# Fitting a minibinder to an AbiEii/AbiGii family toxin

The binder covers a helical face of the target, where hydrophobic side chains lie among charged ones, and a neighboring loop. The target is a nucleotidyl transferase of the AbiEii/AbiGii toxin family, from candidate-phylum bacteria.

Target sequence: MEQSKTADGIKIDSLLDIAVNKTFTIYQKPRGRDFIDLYLIIKEKEWSFTDLRKKARSKFETHMDPLQMAKQLLEADIVVDYPRMLLPLEPKIWQDFWKQEAAKLKNEALV

Starting binder, 90 residues: SLEKKIKRKARALVKLAKKSGIPIEDEKDLLKEAEKMLRRYAKRNPKKAKEYLNVDVDEDDVSKIPLPEEEDLDSDDVQAYFIYKQALNQ

In silico complex, binder last:
């Protein structure tokens, strides 16, 4: 259950910290809400998933294998949890976003 | 009371979402999530939340309703917050 061992005493933008934590959660055991939440944050702030992965690696001191992350991102198409917001955003939009990110990671790993 | 103001502001946020054309399958659930968001805001930063909740909103024109500050956003409220943010952008 414990996911972080650092950073609580540092004044970090709450939204950035949420995004970094969710990046690590997706690597470990994603829920549908994590894909939706992180998609929304990335689109609003125009942050890159690559930068968030770097920050998550630093914060959690854990290597996140690109092919494993790509596998986790593809879970966006098959998650079945029921967000309490009940889909104000068309699911295909955020699902396609994560599919594209997974493809980028696969391409990086296959070079 | 604070609770009464939370409920009033939550209703205004839901009205904003409805006017924006965003599909809402369950207005009661969206209302409950707005109330939870505002209660978490009040817990995280009571002074800012009190100031926010004391701002009167014209319920006939919610297109200019301010949102809570992003720096005080709870991780449980990301989806609700961005529904309302998307609604304001329409």
């Amino acid at each position: 259950m414990e996911q972080s061992k650092t950073a609580d005493g540092i004044k970090i933008d709450s939204l950035l910290d949420i995004a970094v934590n969710k990046t690590f959660t997706i690597y470990q055991k994603p829920r549908g809400r994590d894909f939706i939440d992180l998609y929304l944050i990335i689109k609003e702030k125009e942050w890159s998933f690559t930068d968030l992965r770097k920050k998550a690696r630093s914060k959690f001191e854990t290597h996140m294998d690109p092919l494993q992350m790509a596998k986790q991102l593809l879970e966006a198409d098959i998650v079945v949890d029921y967000p309490r917001m009940l889909l104000p955003l068309e699911p295909k939009i955020w699902q396609d976003f994560w599919k594209q990110e997974a493809a980028k990671l696969k391409n990086e790993a296959l070079v | 009371s604070l609770e009464k103001k939370i409920k009033r502001k939550a209703r205004a946020l839901v009205k904003l979402a409805k006017k924006s054309g965003i599909p809402i399958e369950d207005e009661k659930d969206l209302l409950k999530e707005a109330e939870k968001m505002l209660r978490r805001y009040a817990k995280r930063n009571p002074k800012k939340a009190k100031e926010y909740l004391n701002v009167d909103v014209d319920e006939d024109d919610v297109s200019k309703i301010p949102l809570p500050e992003e720096e005080d956003l709870d991780s449980d409220d990301v989806q609700a917050y961005f529904i309302y943010k998307q609604a304001l952008n329409q």

All structures and changes in binding here are computed predictions, not laboratory measurements. Each round makes swaps in the current lead, the best binder so far. Swapped residues always belong to the binder, and the partners they touch to the target.

## Helix 4 and its surroundings

Round 1 makes Ala17Ile in helix 1, which has no steady target contact, and Glu71Lys in a loop that grazes the target's Ser14. The variant scores level with the starting design, which remains the lead. Contacts are unchanged, suggesting that the charge at position 71 matters little.

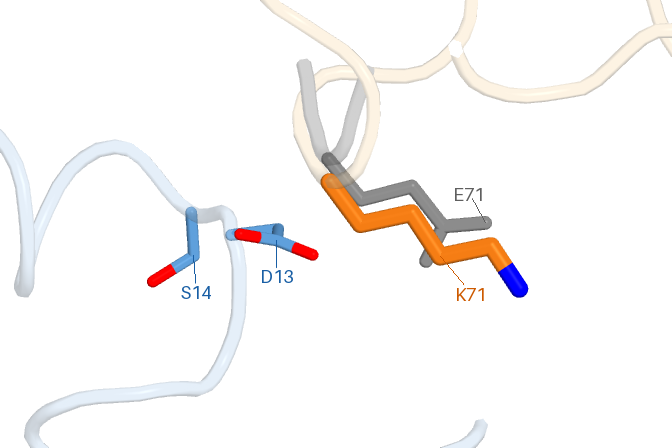
Glu71Lys near target Asp13 and Ser14, with the old side chain gray, the new one orange and target residues blue. Dashes in these pictures mark polar contacts in a single prediction; the text goes by what most predictions agree on, which may be fewer bonds.

Round 2 combines peripheral Pro23Asp and Lys48Ile with Gln79Val and Phe82Ile in helix 4. Gln79 rests on target Met85, and Phe82 on Leu15, Leu40, Ile41 and Glu44. The calculation strongly disfavors the set and finds no reliable binding mode. Two β-branched residues may suit this helix poorly, though no single swap can be blamed.

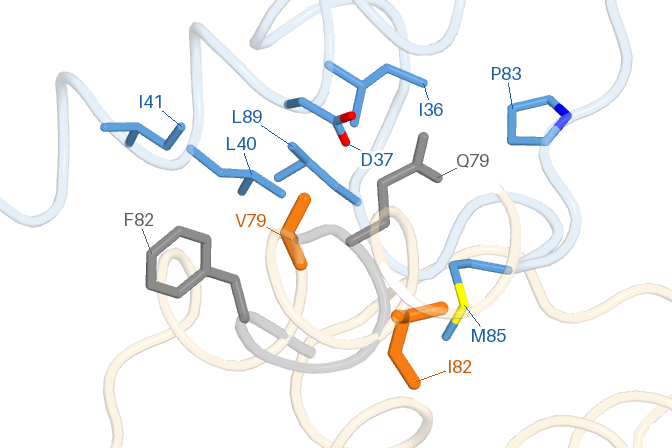
Gln79Val and Phe82Ile, overlaid on the earlier pose, with target Leu40, Ile41 and Met85.

Round 3 tries Val78Leu, against target Asp37 and Ile41, and Lys85Glu, against Glu44. This is a poorer predicted binder. Leucine keeps valine's partners, while Glu85 forms a salt bridge with target Lys45 but sits close to Glu44. Repulsion between the acids, or leucine's extra bulk, may outweigh the new bridge.

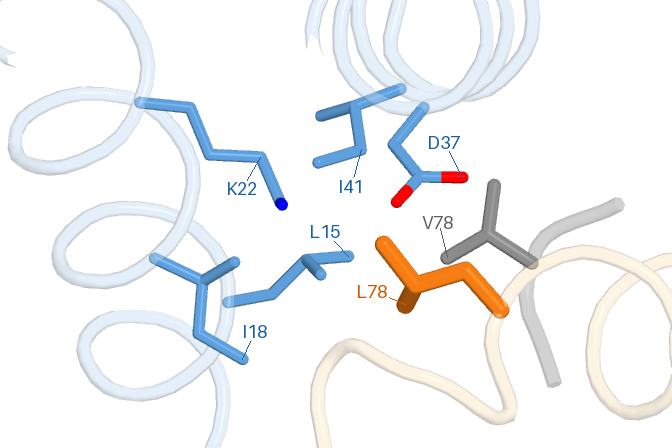
Val78Leu among target Ile18, Asp37 and Ile41.

In round 4, Glu70Asn replaces a loop residue that pairs with target Lys45, and Gln79Ile changes the contact with Met85. The variant scores far below the lead and cannot be placed with confidence. Losing either the charge or glutamine's polar tip could be responsible.

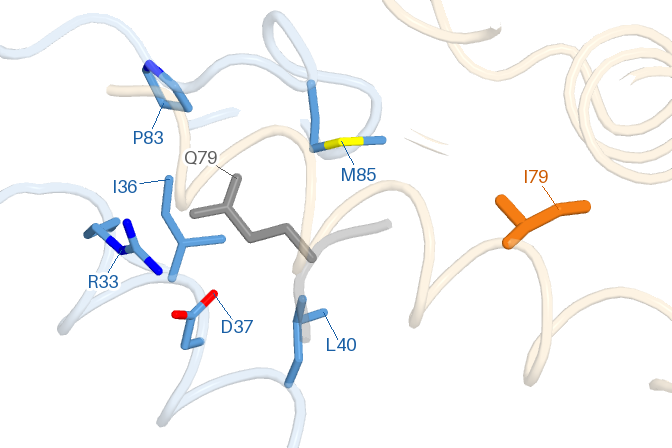
Gln79Ile, overlaid on the earlier pose, with target Asp37, Leu40 and Met85.

Round 5 introduces Glu70Tyr, Ser75Leu, Asp76Trp and Gln79Tyr, at positions touching target Lys45, Ile18, Arg33 and Met85 respectively. Predicted binding is much poorer, and the docking is uncertain. Removing salt bridges while adding bulk plausibly spoils the fit.

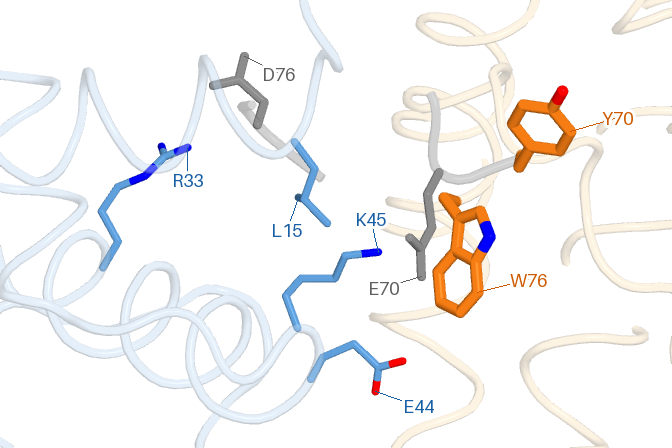
Glu70Tyr and Asp76Trp, overlaid on the earlier pose, with target Arg33 and Lys45.

Round 6 makes Glu33Asp and Lys36Arg in helix 2, beside target Arg84, plus Val78Pro and Gln79Ser, over Asp37, Ile41 and Met85. The combination is heavily disfavored, and no dependable complex emerges. Proline may reshape helix 4, and serine lacks glutamine's reach.

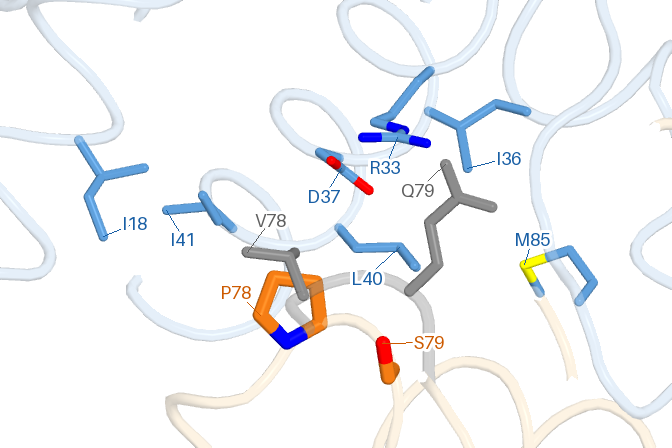
Gln79Ser and Val78Pro with target Asp37, Ile41 and Met85.

## The loop beside the target's Ser14

Round 7 pairs Leu73Phe with Asp74Thr. Leu73 makes a backbone hydrogen bond to target Ser14, and Asp74 brushes Ile18. The pair scores below the lead. Its placement is too uncertain to read, but either swap could alter the loop's shape.

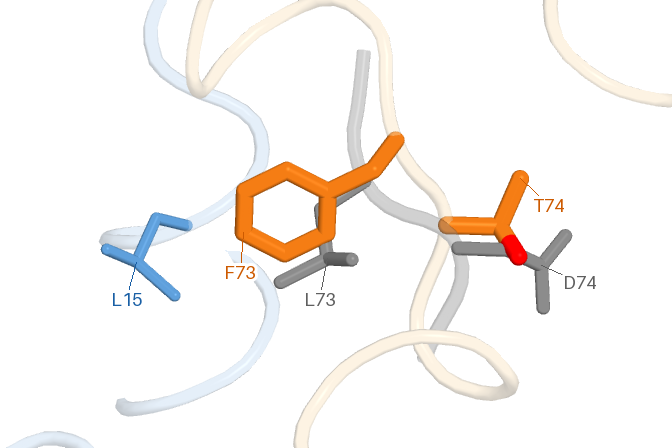
Leu73Phe and Asp74Thr with target Leu15.

Round 8 tests Leu73Arg at the same site, with Glu25His in another loop that skims target Leu86. The result is a far poorer predicted binder with no settled orientation. Arginine's charge may sit badly near the target's hydrophobic Ile18.

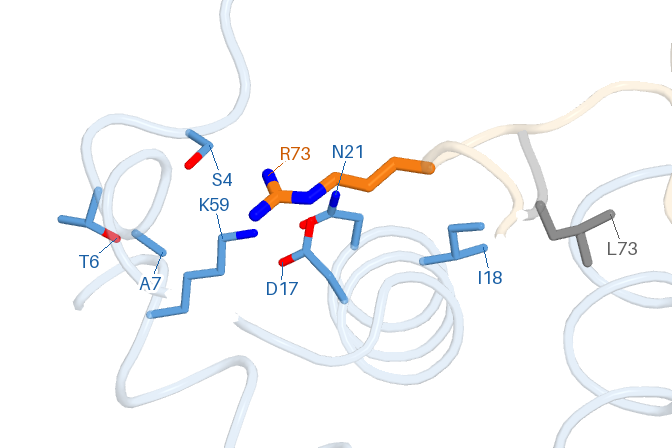
Leu73Arg, overlaid on the earlier pose, with target Asp17, Ile18 and Asn21.

## Between the target's helices and its Met85 loop

Round 9 makes Phe82Leu, over target Leu15, Leu40, Ile41 and Glu44, and Gln86Arg, a helical turn along, where there is no steady contact. The calculation favors this variant, which becomes the current lead. Leu82 lies against Leu40 and Glu44, and Arg86 forms a salt bridge with Glu44, which the binder's Lys85 no longer touches. Binder Gln79 also reaches Leu40. The charge pair may help, or the smaller leucine may let the helix settle.

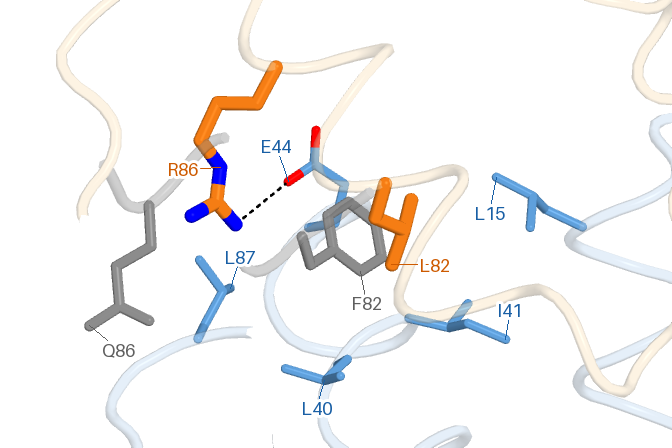
Phe82Leu and Gln86Arg with target Leu40, Ile41 and Glu44.

Round 10 brings Glu25Arg, Glu33Lys, Glu51Gln and Leu73Lys. In the current lead, Glu25 lies along target Leu86, Leu87 and Pro88, with a backbone hydrogen bond to Leu86. Glu33 also touches Leu86, Leu73 covers Leu15 and Ile18, and Glu51 has no steady partner. The variant scores far lower, without a trustworthy pose. Positive charges may disrupt these hydrophobic contacts or repel target Arg84.

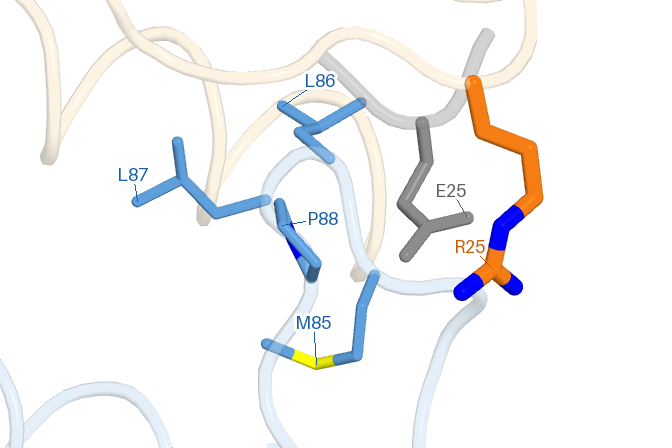
Glu25Arg, overlaid on the earlier pose, with target Met85 through Pro88.

Round 11 tries Ala17Val, away from the interface, and Ile83Val, where helix 4 meets target Leu86 and Leu87. This is a better predicted binder, and both swaps carry forward. Val83 retains only Leu87, and Val17 gains no partner. The contacts do not explain the gain, which might come from packing within the binder.

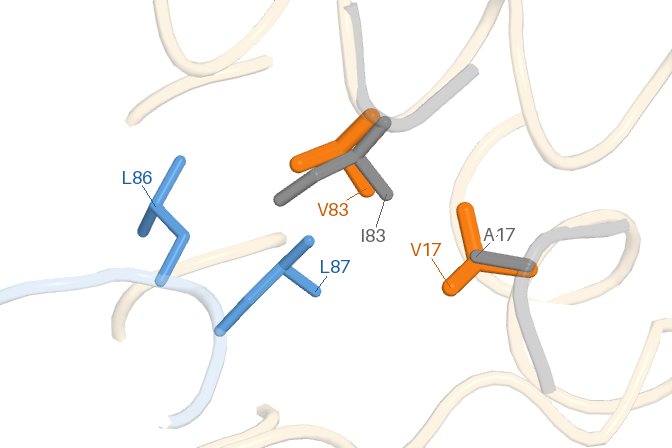
Ile83Val and Ala17Val with target Leu86 and Leu87.

In round 12, Asp76Gln alters a now faint contact with target Arg33, and Val78Ala shortens a side chain nestled against Ile18, Asp37 and Ile41. The calculation strongly disfavors the pair. Gln76 still grazes Arg33, but Ala78 only just reaches Leu15 and Ile41. Lost hydrophobic packing is the likelier cause, although the missing charge may contribute.

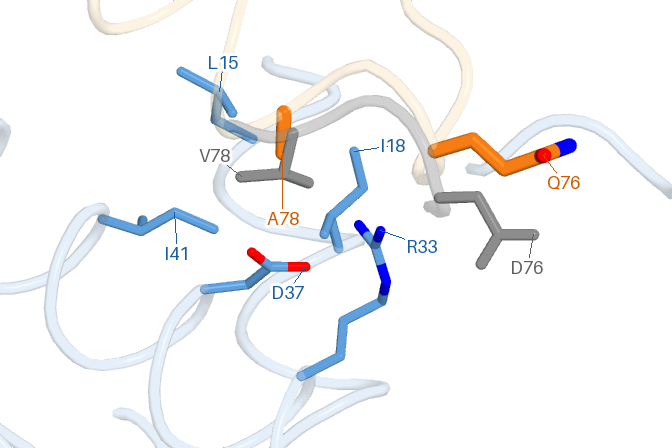
Val78Ala and Asp76Gln with target Ile18, Arg33 and Ile41.

Round 13 combines Glu33Gln, on target Leu86, with Gln79Ile. Gln79 now touches Leu40, Met85 and Leu86, and hydrogen-bonds to the Leu86 backbone. The design scores well below the lead. Gln33 keeps its contact, while Ile79 meets Asp37 and Leu86 without the hydrogen bond. Binder Glu25 also loses its backbone bond and some packing, so glutamine's amide probably helps hold the target loop against the binder.

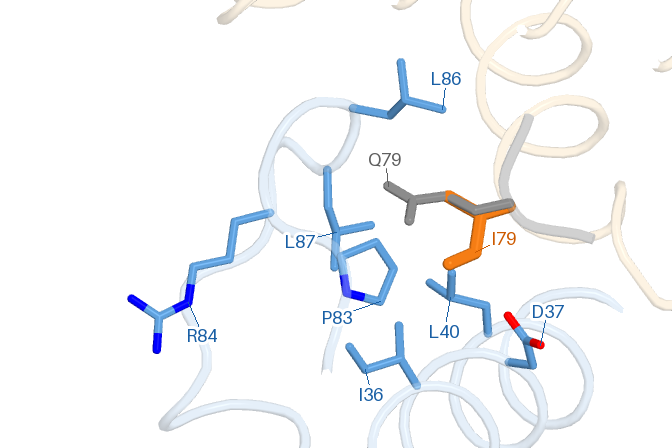
Gln79Ile with target Asp37, Leu40 and Leu86.

## The rim of the interface

Round 14 makes Ile22Leu, in a loop touching target Leu87, along with Glu51Lys, Pro66Lys and Tyr84Phe, all without steady contacts. The set scores above the lead and replaces it. Leu22 stays on Leu87, while binder Asp76 now presses against Arg33 and Val83 regains Leu86. A subtle repositioning seems likely, but its source cannot be singled out.

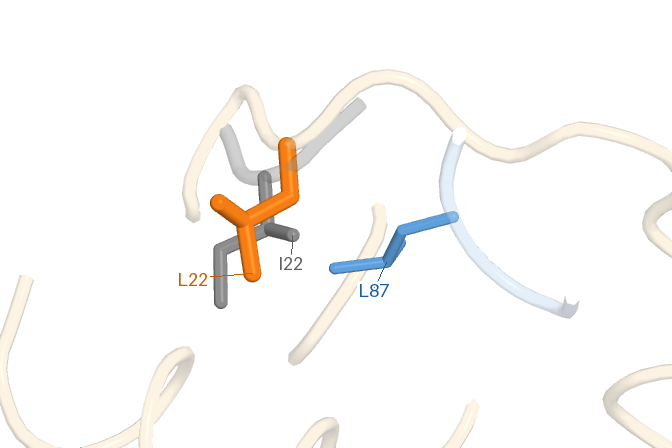
Ile22Leu beside target Leu87.

Round 15 applies Glu70Asp and Leu73Gly. Glu70 now lies near target Asp13, touches Leu15 and makes a backbone hydrogen bond to Ser14, while Leu73 covers Leu15 and Ile18. A much poorer predicted binder results. Asp70 holds no steady contact and Gly73 scarcely reaches Ile18, suggesting that the shorter residues leave this hydrophobic patch uncovered.

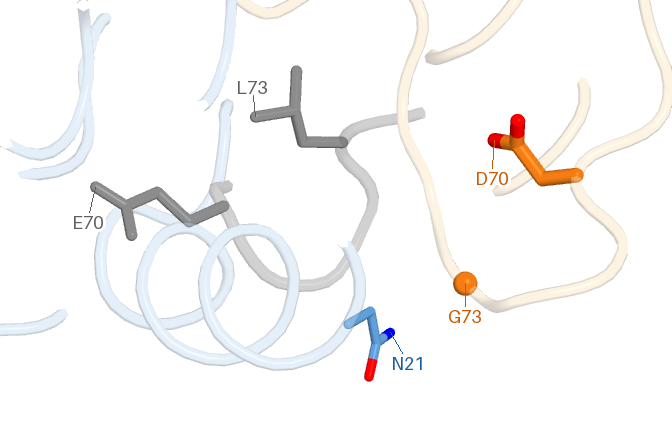
Glu70Asp and Leu73Gly with target Asn21, the old binder overlaid on the new pose.

Round 16 makes Leu22His, Asp29Pro, Glu33Gly and Arg86Glu. Leu22 touches target Leu87, Asp29 forms a salt bridge with Arg84, Glu33 rests on Leu86, and Arg86 now merely brushes Leu87. The calculation disfavors these by a wide margin. His22 keeps its partner and Pro29 touches Arg84 and Leu86, but the bridge is gone, Gly33 hardly meets the target, and Glu86 has no steady partner. Binder Glu25 again loses its backbone bond. Proline and glycine may also destabilize helix 2.

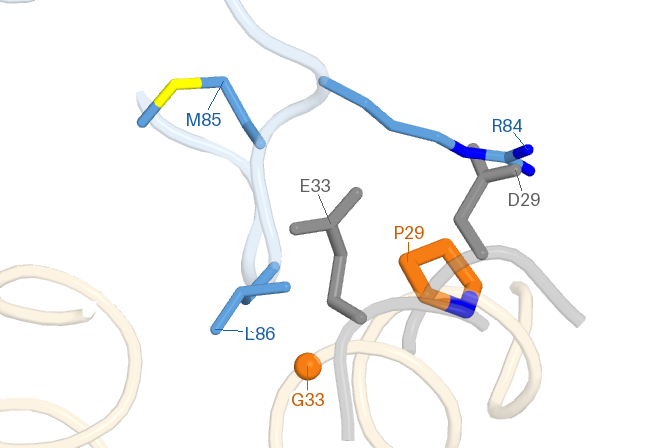
Asp29Pro and Glu33Gly with target Arg84, Met85 and Leu86.

Round 17 pairs Glu25Phe, along target Met85 through Pro88, with Leu82Ile, on Leu40, Ile41 and Glu44. The variant scores below the lead. Ile82 keeps the same partners, and Phe25 keeps the backbone bond but stops packing against Leu86, as do binder Leu30 and Val83. Looser packing around that leucine may outweigh contacts gained elsewhere.

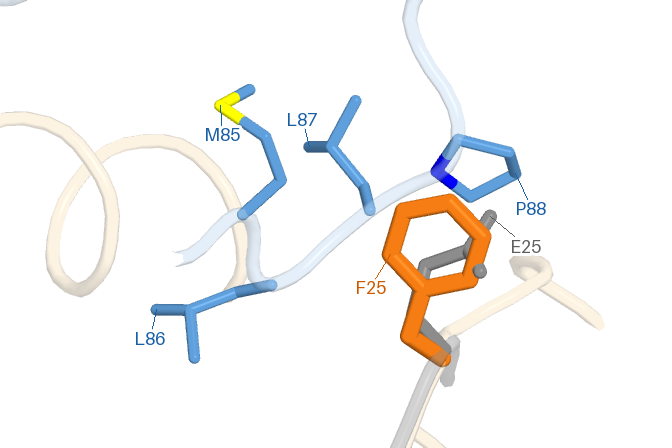
Glu25Phe with target Met85 through Pro88.

## What the target surface asks of a binder

The best design is the lead from round 14, which scores far above the start and has a confidently predicted interface. It carries Ala17Val, Ile22Leu, Glu51Lys, Pro66Lys, Phe82Leu, Ile83Val, Tyr84Phe and Gln86Arg.

Final binder: SLEKKIKRKARALVKLVKKSGLPIEDEKDLLKEAEKMLRRYAKRNPKKAKKYLNVDVDEDDVSKIKLPEEEDLDSDDVQAYLVFKRALNQ

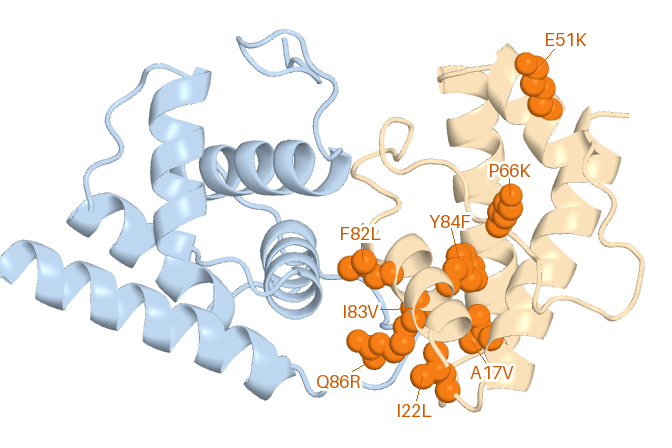
The final complex, with the target pale blue, the binder pale orange and side chains that differ from the start as orange spheres.

On the helical face, the predictions favor aliphatic binder side chains of moderate size: Leu73 over target Leu15 and Ile18, Val78 against Ile18 and Ile41, and Leu82 on Leu40 and Ile41.

Along the target loop, they favor hydrogen bonds to the Leu86 backbone from the binder's Gln79 side chain and Glu25 backbone, with binder Leu22, Leu30 and Val83 packed nearby. The favored design also keeps acids opposite the target's arginines: Asp76 facing Arg33, and Asp26 and Asp29 facing Arg84.

The calculation disfavors variants that replace Gln79, change the size or charge of Leu73 or Val78, put proline or glycine in the contacting helices, or bring an acid close to target Glu44. Because every round combines swaps, these preferences for individual positions remain inferences.